Engineer: The target is a PepSY domain-containing protein from Roseimicrobium, possibly a single domain of it.

Target sequence: MIGTPWKSVFALVVAGLSLCSVAKAQELKLNECPPAVQSTIQSNGQGGTLTELKLVDRDGGTFYVAEIGLPENRDMKLYIAPDGTLVRSRKEIDFRETPAKVRSTVLSLMPAGSTVTDVDVDTTEGVTIYVVEFKVSEQLERKITMNAEGAVMSEHDKTRRSK

Starting nanobody, numbered sequentially: QVQLVESGGGLVQAGGSLRLSCAASERSIRYYSMGWFRQAPGKEREFVAAISWNGGSTDYADSVKGRFTISRDNNKNTISLQMNSLKPEDTAVYYCAAFDFPFPSRSPILFDHWGQGTQVTVSS

Computed backbone of the complex, before any changes:
Amino acid sequence: MIGTPWKSVFALVVAGLSLCSVAKAQELKLNECPPAVQSTIQSNGQGGTLTELKLVDRDGGTFYVAEIGLPENRDMKLYIAPDGTLVRSRKEIDFRETPAKVRSTVLSLMPAGSTVTDVDVDTTEGVTIYVVEFKVSEQLERKITMNAEGAVMSEHDKTRRSK
Amino acid sequence: QVQLVESGGGLVQAGGSLRLSCAASERSIRYYSMGWFRQAPGKEREFVAAISWNGGSTDYADSVKGRFTISRDNNKNTISLQMNSLKPEDTAVYYCAAFDFPFPSRSPILFDHWGQGTQVTVSS
């Protein structure tokens, strides 16, 4: 029988170390998913356009990530177990679409002159949180995670590096 | 990026106890919920215990309730699993995992960061 192609040996050497727990992602078409996963994507797409679908295999197991394009160049990600269960969704929204108590909390914590740069709503296993990022300075961005009542659960600073 | 390293595994007789520790580095785990999972040879990785970001909520698999206790020390950037009344069926590799979400989950696919595991062997 024909042996292994020569180039696969070179690819392994150049790629460096292979670990047993390496995460892998494969782009798929919708019809390549289990029917239950297809149904979940169709039911939860909110009228958007499926822009990317991946099968992810990592230490915690296998799942599907569907990226849905929404108006105003926003996106939504659906995280779906092989049996079709939607385990997490994350959707970009406008700051004005957050609950009033979330907006009040963010505004009370923002320094003068800072701007909101990203707002996500994350619903995981029936629990919804809001993640708001704002630029404090050219070098510092702050991420605040809240429930719908505006109670702060985490506050995280990220230092930005310019090239 | 959170890096997780488990320790405290070993060989113990049935009825004995072990305390596993998971040290996090590179980033604080203060804002993560954390979990312990285990995997015996030839079996799927199964949920053992989880704890919310502030320790205010915990969850346990039925098979370990009353015997195992998850805890966290955010000042030391660690989580722990106290395992009492160990049985041979507790034999497995135990994994620490972190989920970038405040509340615990039993679903391993939600956990973003995993340790390499520590072996626990319970002899009869």

Analyst: All structures and binding effects here are computed predictions rather than measurements.

Engineer: Up, down or flat: how does the binder's Tyr31→Val/Leu110→Asn affect binding?

Analyst: Sharply down, by prediction. Tyr31 in CDR1 rests against the target's Ser154 and Glu155, and Leu110 in CDR3 against its Val87, Arg88, Thr124 and Glu125. The candidate cannot be placed reliably. Losing leucine's nonpolar bulk may matter, but either replacement could be responsible.

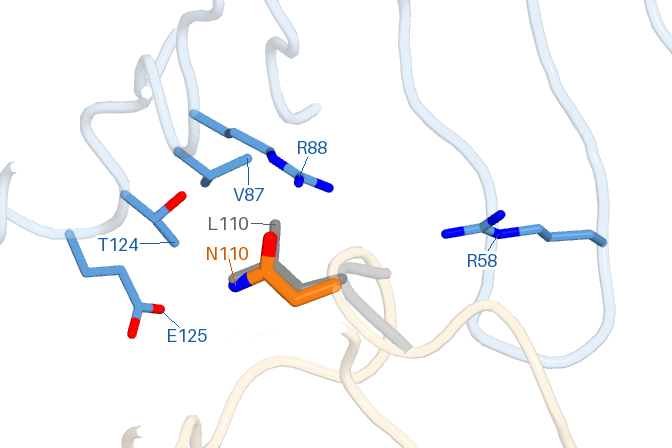
Leu110→Asn laid onto the earlier pose near target Val87, Arg88, Thr124 and Glu125, with the old side chain gray, the new orange and target residues blue. Here and below, any dashes link polar atoms that lie close in one sampled model; the discussion ignores those that don't recur across predictions.

Engineer: Assume Pro102→Arg/Ile109→Met is introduced in CDR3. Is binding predicted to drop?

Analyst: Yes, steeply. Pro102 contacts the target's Ile129 and Met153, while Ile109 nestles among its Gly61, Phe63, Ala81 and Val87. No dependable pose emerges. Arginine's charge may suit that nonpolar surface poorly, though methionine could also interfere.

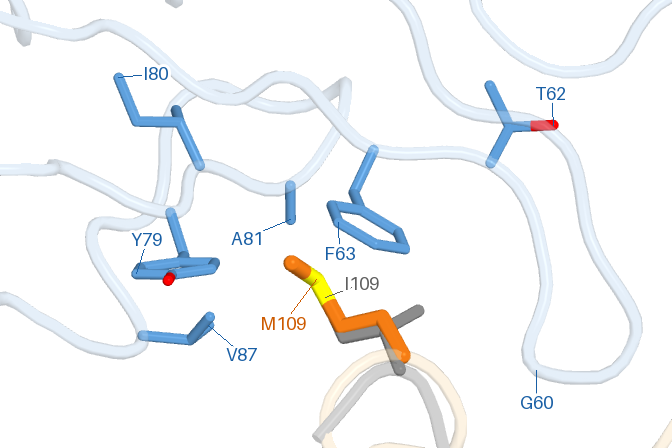
Ile109→Met near target Phe63, Ala81 and Val87.

Engineer: Would Tyr31→Asp/Ile109→Val hurt the binder's grip?

Analyst: Yes, predicted binding weakens. Asp31 hydrogen-bonds to the target's Ser154 and His156, but Val109 keeps only Phe63, losing the other packing and the backbone hydrogen bonds to target Arg58 and Gly60. The pose shifts, and the losses may outweigh the gains.

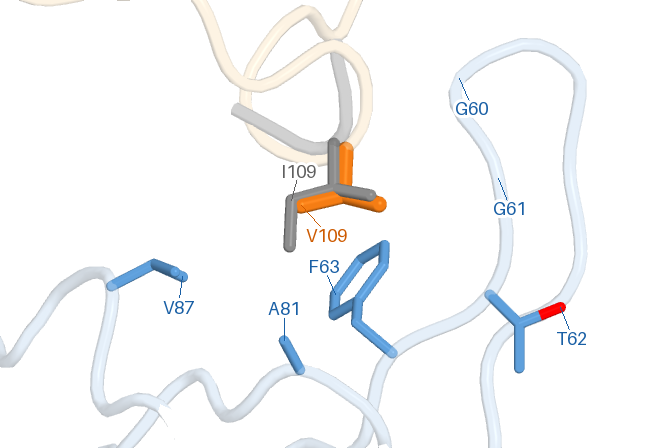
Ile109→Val near target Gly60, Phe63, Ala81 and Val87.

Engineer: Up, down or flat for Tyr31→Arg/Pro108→Gln?

Analyst: Roughly flat in the prediction, so the starting design remains the incumbent. Arg31 gives up tyrosine's packing and approaches the target's similarly charged Lys143. In CDR3, Gln108 only grazes target Gly60, where proline sat snugly. The contacts don't explain why this costs so little.

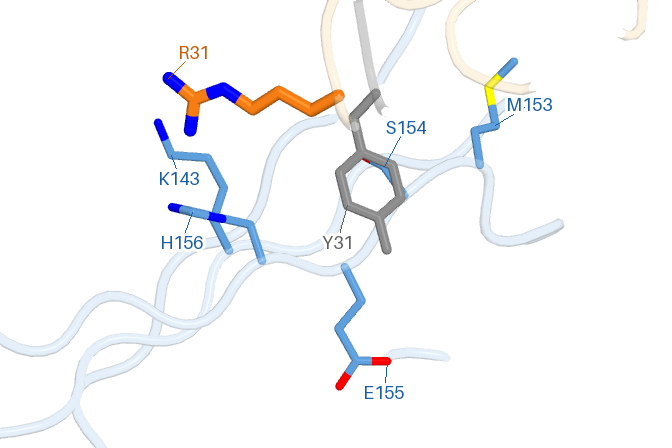
Tyr31→Arg near target Lys143, Ser154 and Glu155.

Engineer: Assume Pro108→Leu alone. Does predicted binding drop?

Analyst: Yes, it falls. Proline lies against the target's Gly60, and with leucine the binder's placement becomes uncertain. Proline's ring may help shape the loop, although glutamine is tolerated here alongside Arg31.

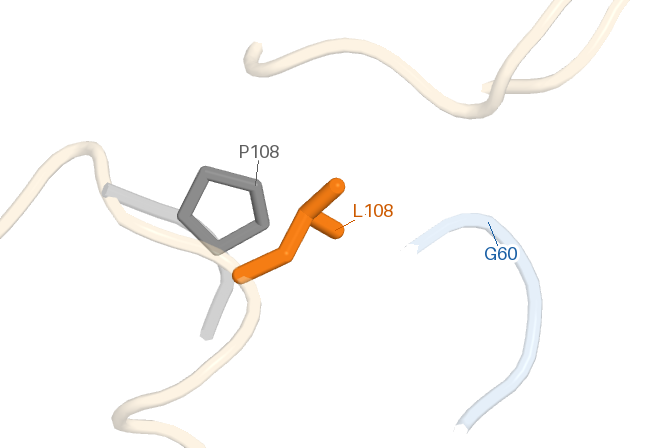
Pro108→Leu beside target Gly60.

Engineer: Would Tyr31→Asp/Pro108→Leu hurt the grip?

Analyst: No, predicted binding improves, and this becomes the incumbent. Asp31 forms a salt bridge with the target's Lys143 and hydrogen-bonds to its Ser154 and His156, while Leu108 meets its Arg58 and Gly61. The pose shifts: the binder's framework Arg45 gains a salt bridge with target Asp59, and Ile109 loses some contacts. Since Leu108 alone fares worse, Asp31 appears to turn the result around, plausibly by complementing the lysine's charge.

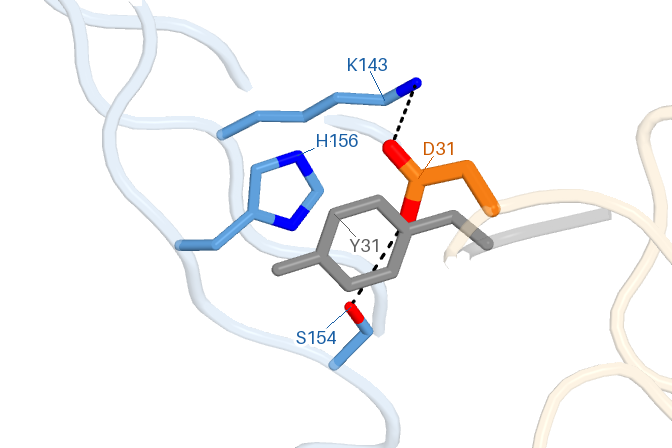
Tyr31→Asp near target Lys143, Ser154 and His156, with the old binder laid onto the new pose.

Engineer: On that incumbent, up, down or flat for Phe101→Met/Ser107→His in CDR3?

Analyst: Far down, as modelled. Phe101 spans the target's Asp122, Thr124, Val127 and Ile129, whereas methionine reaches only Asp122 and Ile129. His107 hydrogen-bonds to target Glu125, which serine merely brushes, but the Arg45 salt bridge disappears. A broad ring may cover this strand surface better, though neither replacement is isolated.

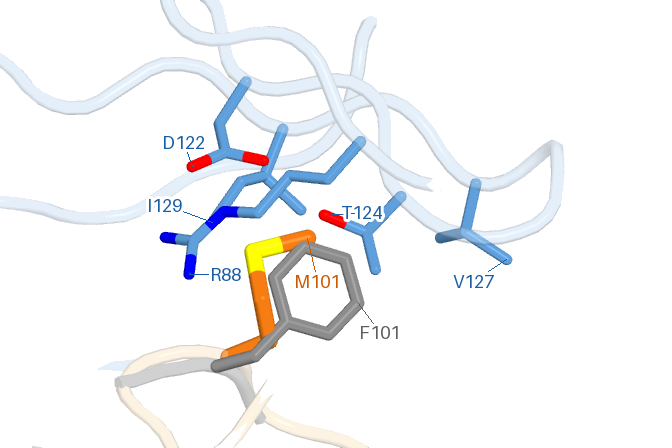
Phe101→Met near target Asp122, Thr124, Val127 and Ile129.

Engineer: Assume Ile109→Val by itself. Is binding predicted to drop?

Analyst: Yes, heavily. Isoleucine touches the target's Phe63 and Val87, and valine retains only Phe63. The binder's Trp53 in CDR2 also loses target Thr145, and Pro102 loses target Met153. Valine is just one carbon smaller, which suggests that filling this hydrophobic spot helps seat the wider interface.

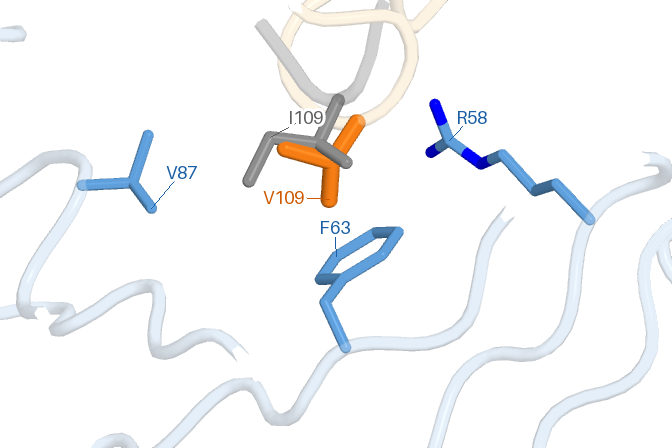
Ile109→Val near target Arg58, Phe63 and Val87.

Engineer: Would Phe99→His in CDR3 hurt the grip?

Analyst: Yes, binding is expected to weaken. Phenylalanine leans on the target's Thr124, while histidine makes only glancing contact with Thr124 and Arg88. The smaller, more polar ring probably fills the space less well.

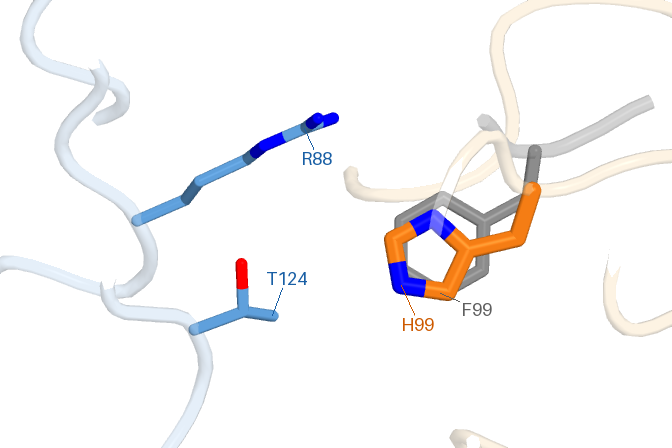
Phe99→His near target Arg88 and Thr124.

Engineer: Up, down or flat for Asp112→Glu in CDR3?

Analyst: Up, by prediction, making this the incumbent. Aspartate has a salt bridge with the target's Arg58; glutamate instead lies against its Tyr79 and hydrogen-bonds to it. The binder's Ile109 also trades target Val87 for Ala81. The charge is unchanged, so the extra reach is the likely advantage.

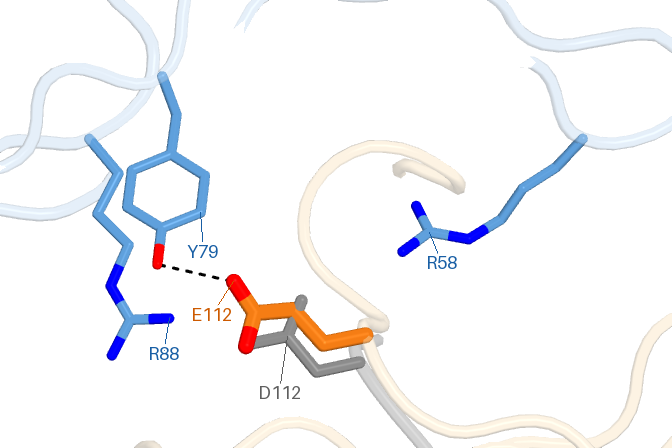
Asp112→Glu near target Arg58, Tyr79 and Arg88.

Engineer: Assume Asp31→Asn/Phe101→Tyr is added. Does predicted binding drop?

Analyst: Yes, by a wide margin. Neutral Asn31 keeps the hydrogen bond to the target's His156 but loses Lys143 and Ser154. Tyr101 hydrogen-bonds to the backbone of target Val127 instead of packing against that residue. The pose shifts, and the binder's Asp100 loses its salt bridge with target Arg88. The missing charge, the added hydroxyl or both could be responsible.

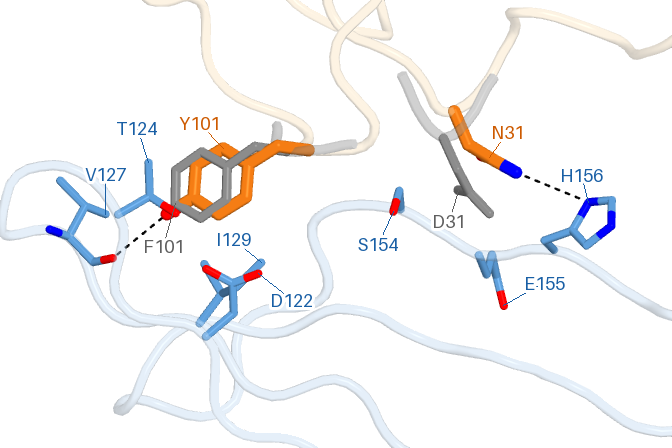
Asp31→Asn/Phe101→Tyr near target Thr124, Val127, Ser154 and His156.

Engineer: Would Phe101→Met/Phe103→Ala hurt the grip?

Analyst: Yes, severely, in the prediction. Phe103 covers the target's Val127 and Met153, adjoining the surface under Phe101. Removing both rings presumably strips away much of the hydrophobic contact, and no credible arrangement of the complex remains.

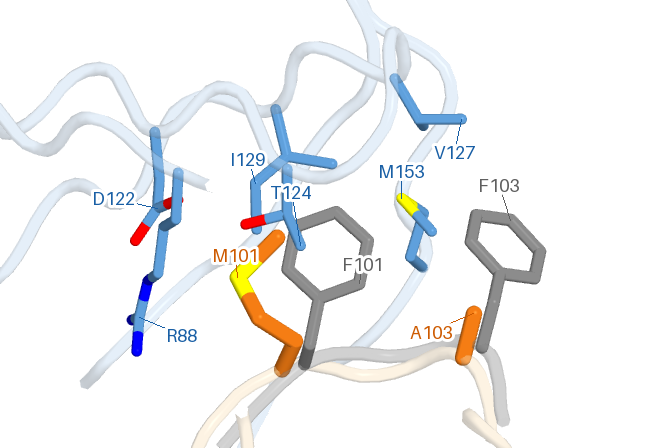
Phe101→Met/Phe103→Ala near target Thr124, Val127, Ile129 and Met153.

Engineer: Up, down or flat for Phe111→Asp in CDR3?

Analyst: Predicted far down, with the pose unresolved. Phe111 hydrogen-bonds to the target's Arg58 through its backbone, which aspartate could also do, so the contacts don't explain the loss. The ring may support the loop's own shape.

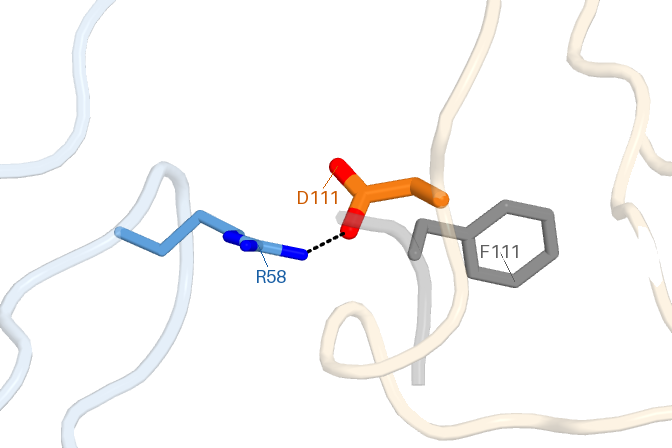
Phe111→Asp beside target Arg58.

Engineer: Assume Leu108→His/Phe111→Ile. Is binding predicted to drop?

Analyst: Yes, greatly. Leu108 by now only skims the target, whereas His108 hydrogen-bonds to the backbone of its Gly60 and contacts its Gly61 and Thr62. Ile111 keeps the backbone bond to target Arg58. But the pose shifts, separating Asp31 from target Lys143 and Phe99 from target Thr124. Local gains seem to cost contacts elsewhere.

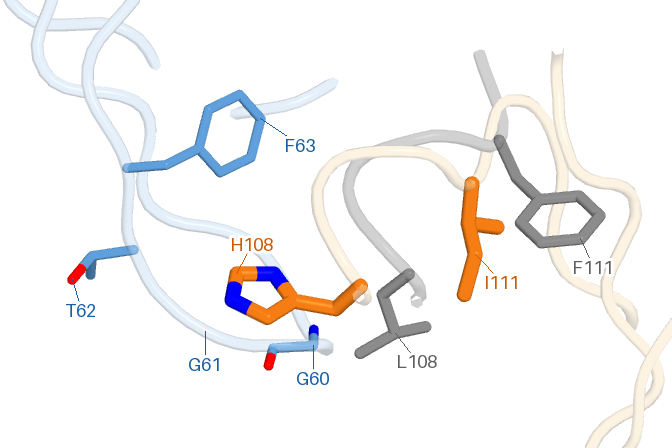
Leu108→His/Phe111→Ile near target Gly60, Gly61, Thr62 and Phe63.

Engineer: Would Phe103→Tyr hurt the grip?

Analyst: No, predicted binding holds about steady, and the incumbent stays. Tyrosine covers the target's Val127 and Met153 as phenylalanine does, so the ring seems to do the work and the hydroxyl adds little.

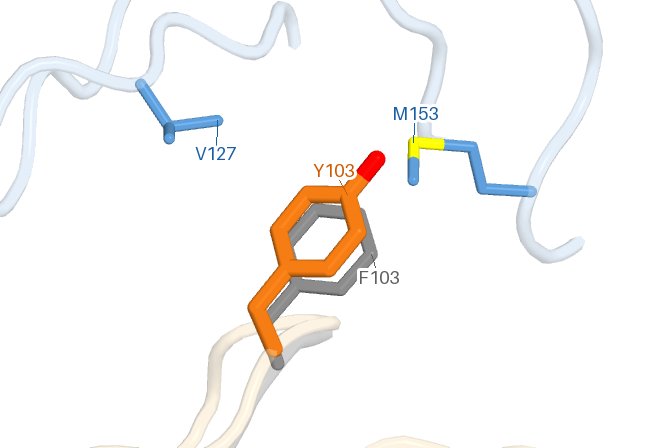
Phe103→Tyr near target Val127 and Met153.

Engineer: Up, down or flat for Ser33→Ala/Ile109→Val?

Analyst: Down, as computed. Position 33 in CDR1 makes no lasting target contact either way. Val109 gains a backbone hydrogen bond to the target's Arg58 and keeps Phe63, but loses Ala81 as the pose shifts. That fits valine's earlier showing, though alanine could contribute indirectly.

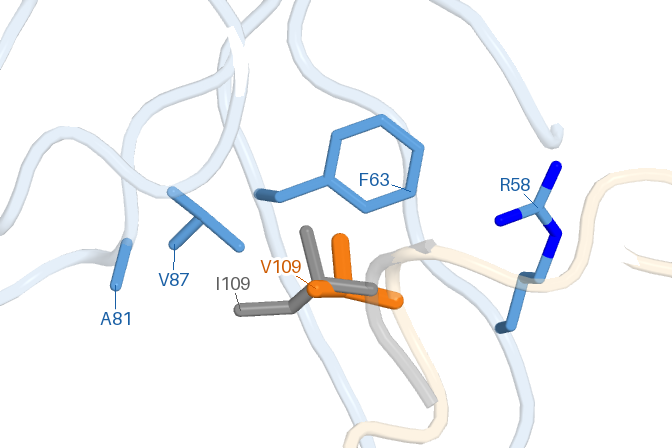
Ile109→Val near target Arg58, Phe63, Ala81 and Val87.

Engineer: Assume Asp31→Leu/Pro102→Gln. Does predicted binding drop?

Analyst: Yes, markedly, and no pose can be trusted. Leucine cannot reproduce aspartate's bonds to the target's Lys143, Ser154 and His156. Glutamine puts a flexible polar chain where proline meets target Ile129 and Met153. Either mismatch might suffice.

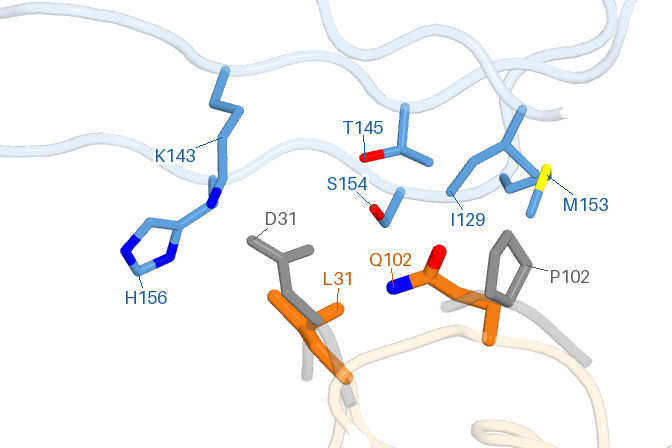
Asp31→Leu/Pro102→Gln near target Ile129, Lys143, Met153, Ser154 and His156.

Engineer: Which design comes out best overall?

Analyst: The one carrying Tyr31→Asp/Pro108→Leu/Asp112→Glu. It is predicted to bind far better than the start, with moderate confidence in its interface.

Its sequence is: QVQLVESGGGLVQAGGSLRLSCAASERSIRDYSMGWFRQAPGKEREFVAAISWNGGSTDYADSVKGRFTISRDNNKNTISLQMNSLKPEDTAVYYCAAFDFPFPSRSLILFEHWGQGTQVTVSS

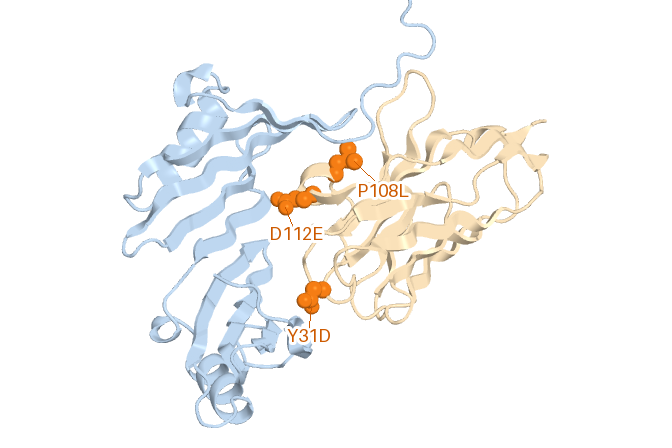
The whole final complex, with the target pale blue, the binder pale orange and side chains that differ from the start as orange spheres.

Engineer: What does this target want from a binder?

Analyst: The predictions favor a largely hydrophobic CDR3 laid across the target's strands. That means Phe99 against target Thr124, and Phe101, Pro102 and either phenylalanine or tyrosine at 103 over the target's Val127, Ile129 and Met153. They also favor Ile109 beside target Phe63, Leu110 by target Val87, and phenylalanine at 111. The evidence for 101, 102 and 110 comes only from paired replacements.

Around that core, they favor well-placed acidic side chains: Asp31 facing the target's Lys143, Ser154 and His156, and Glu112 reaching its Tyr79. Leu108 is favored only in company with Asp31. They weigh against shortening Ile109, replacing the core's nonpolar residues with smaller or polar ones, and gaining a local hydrogen bond at the expense of the wider fit.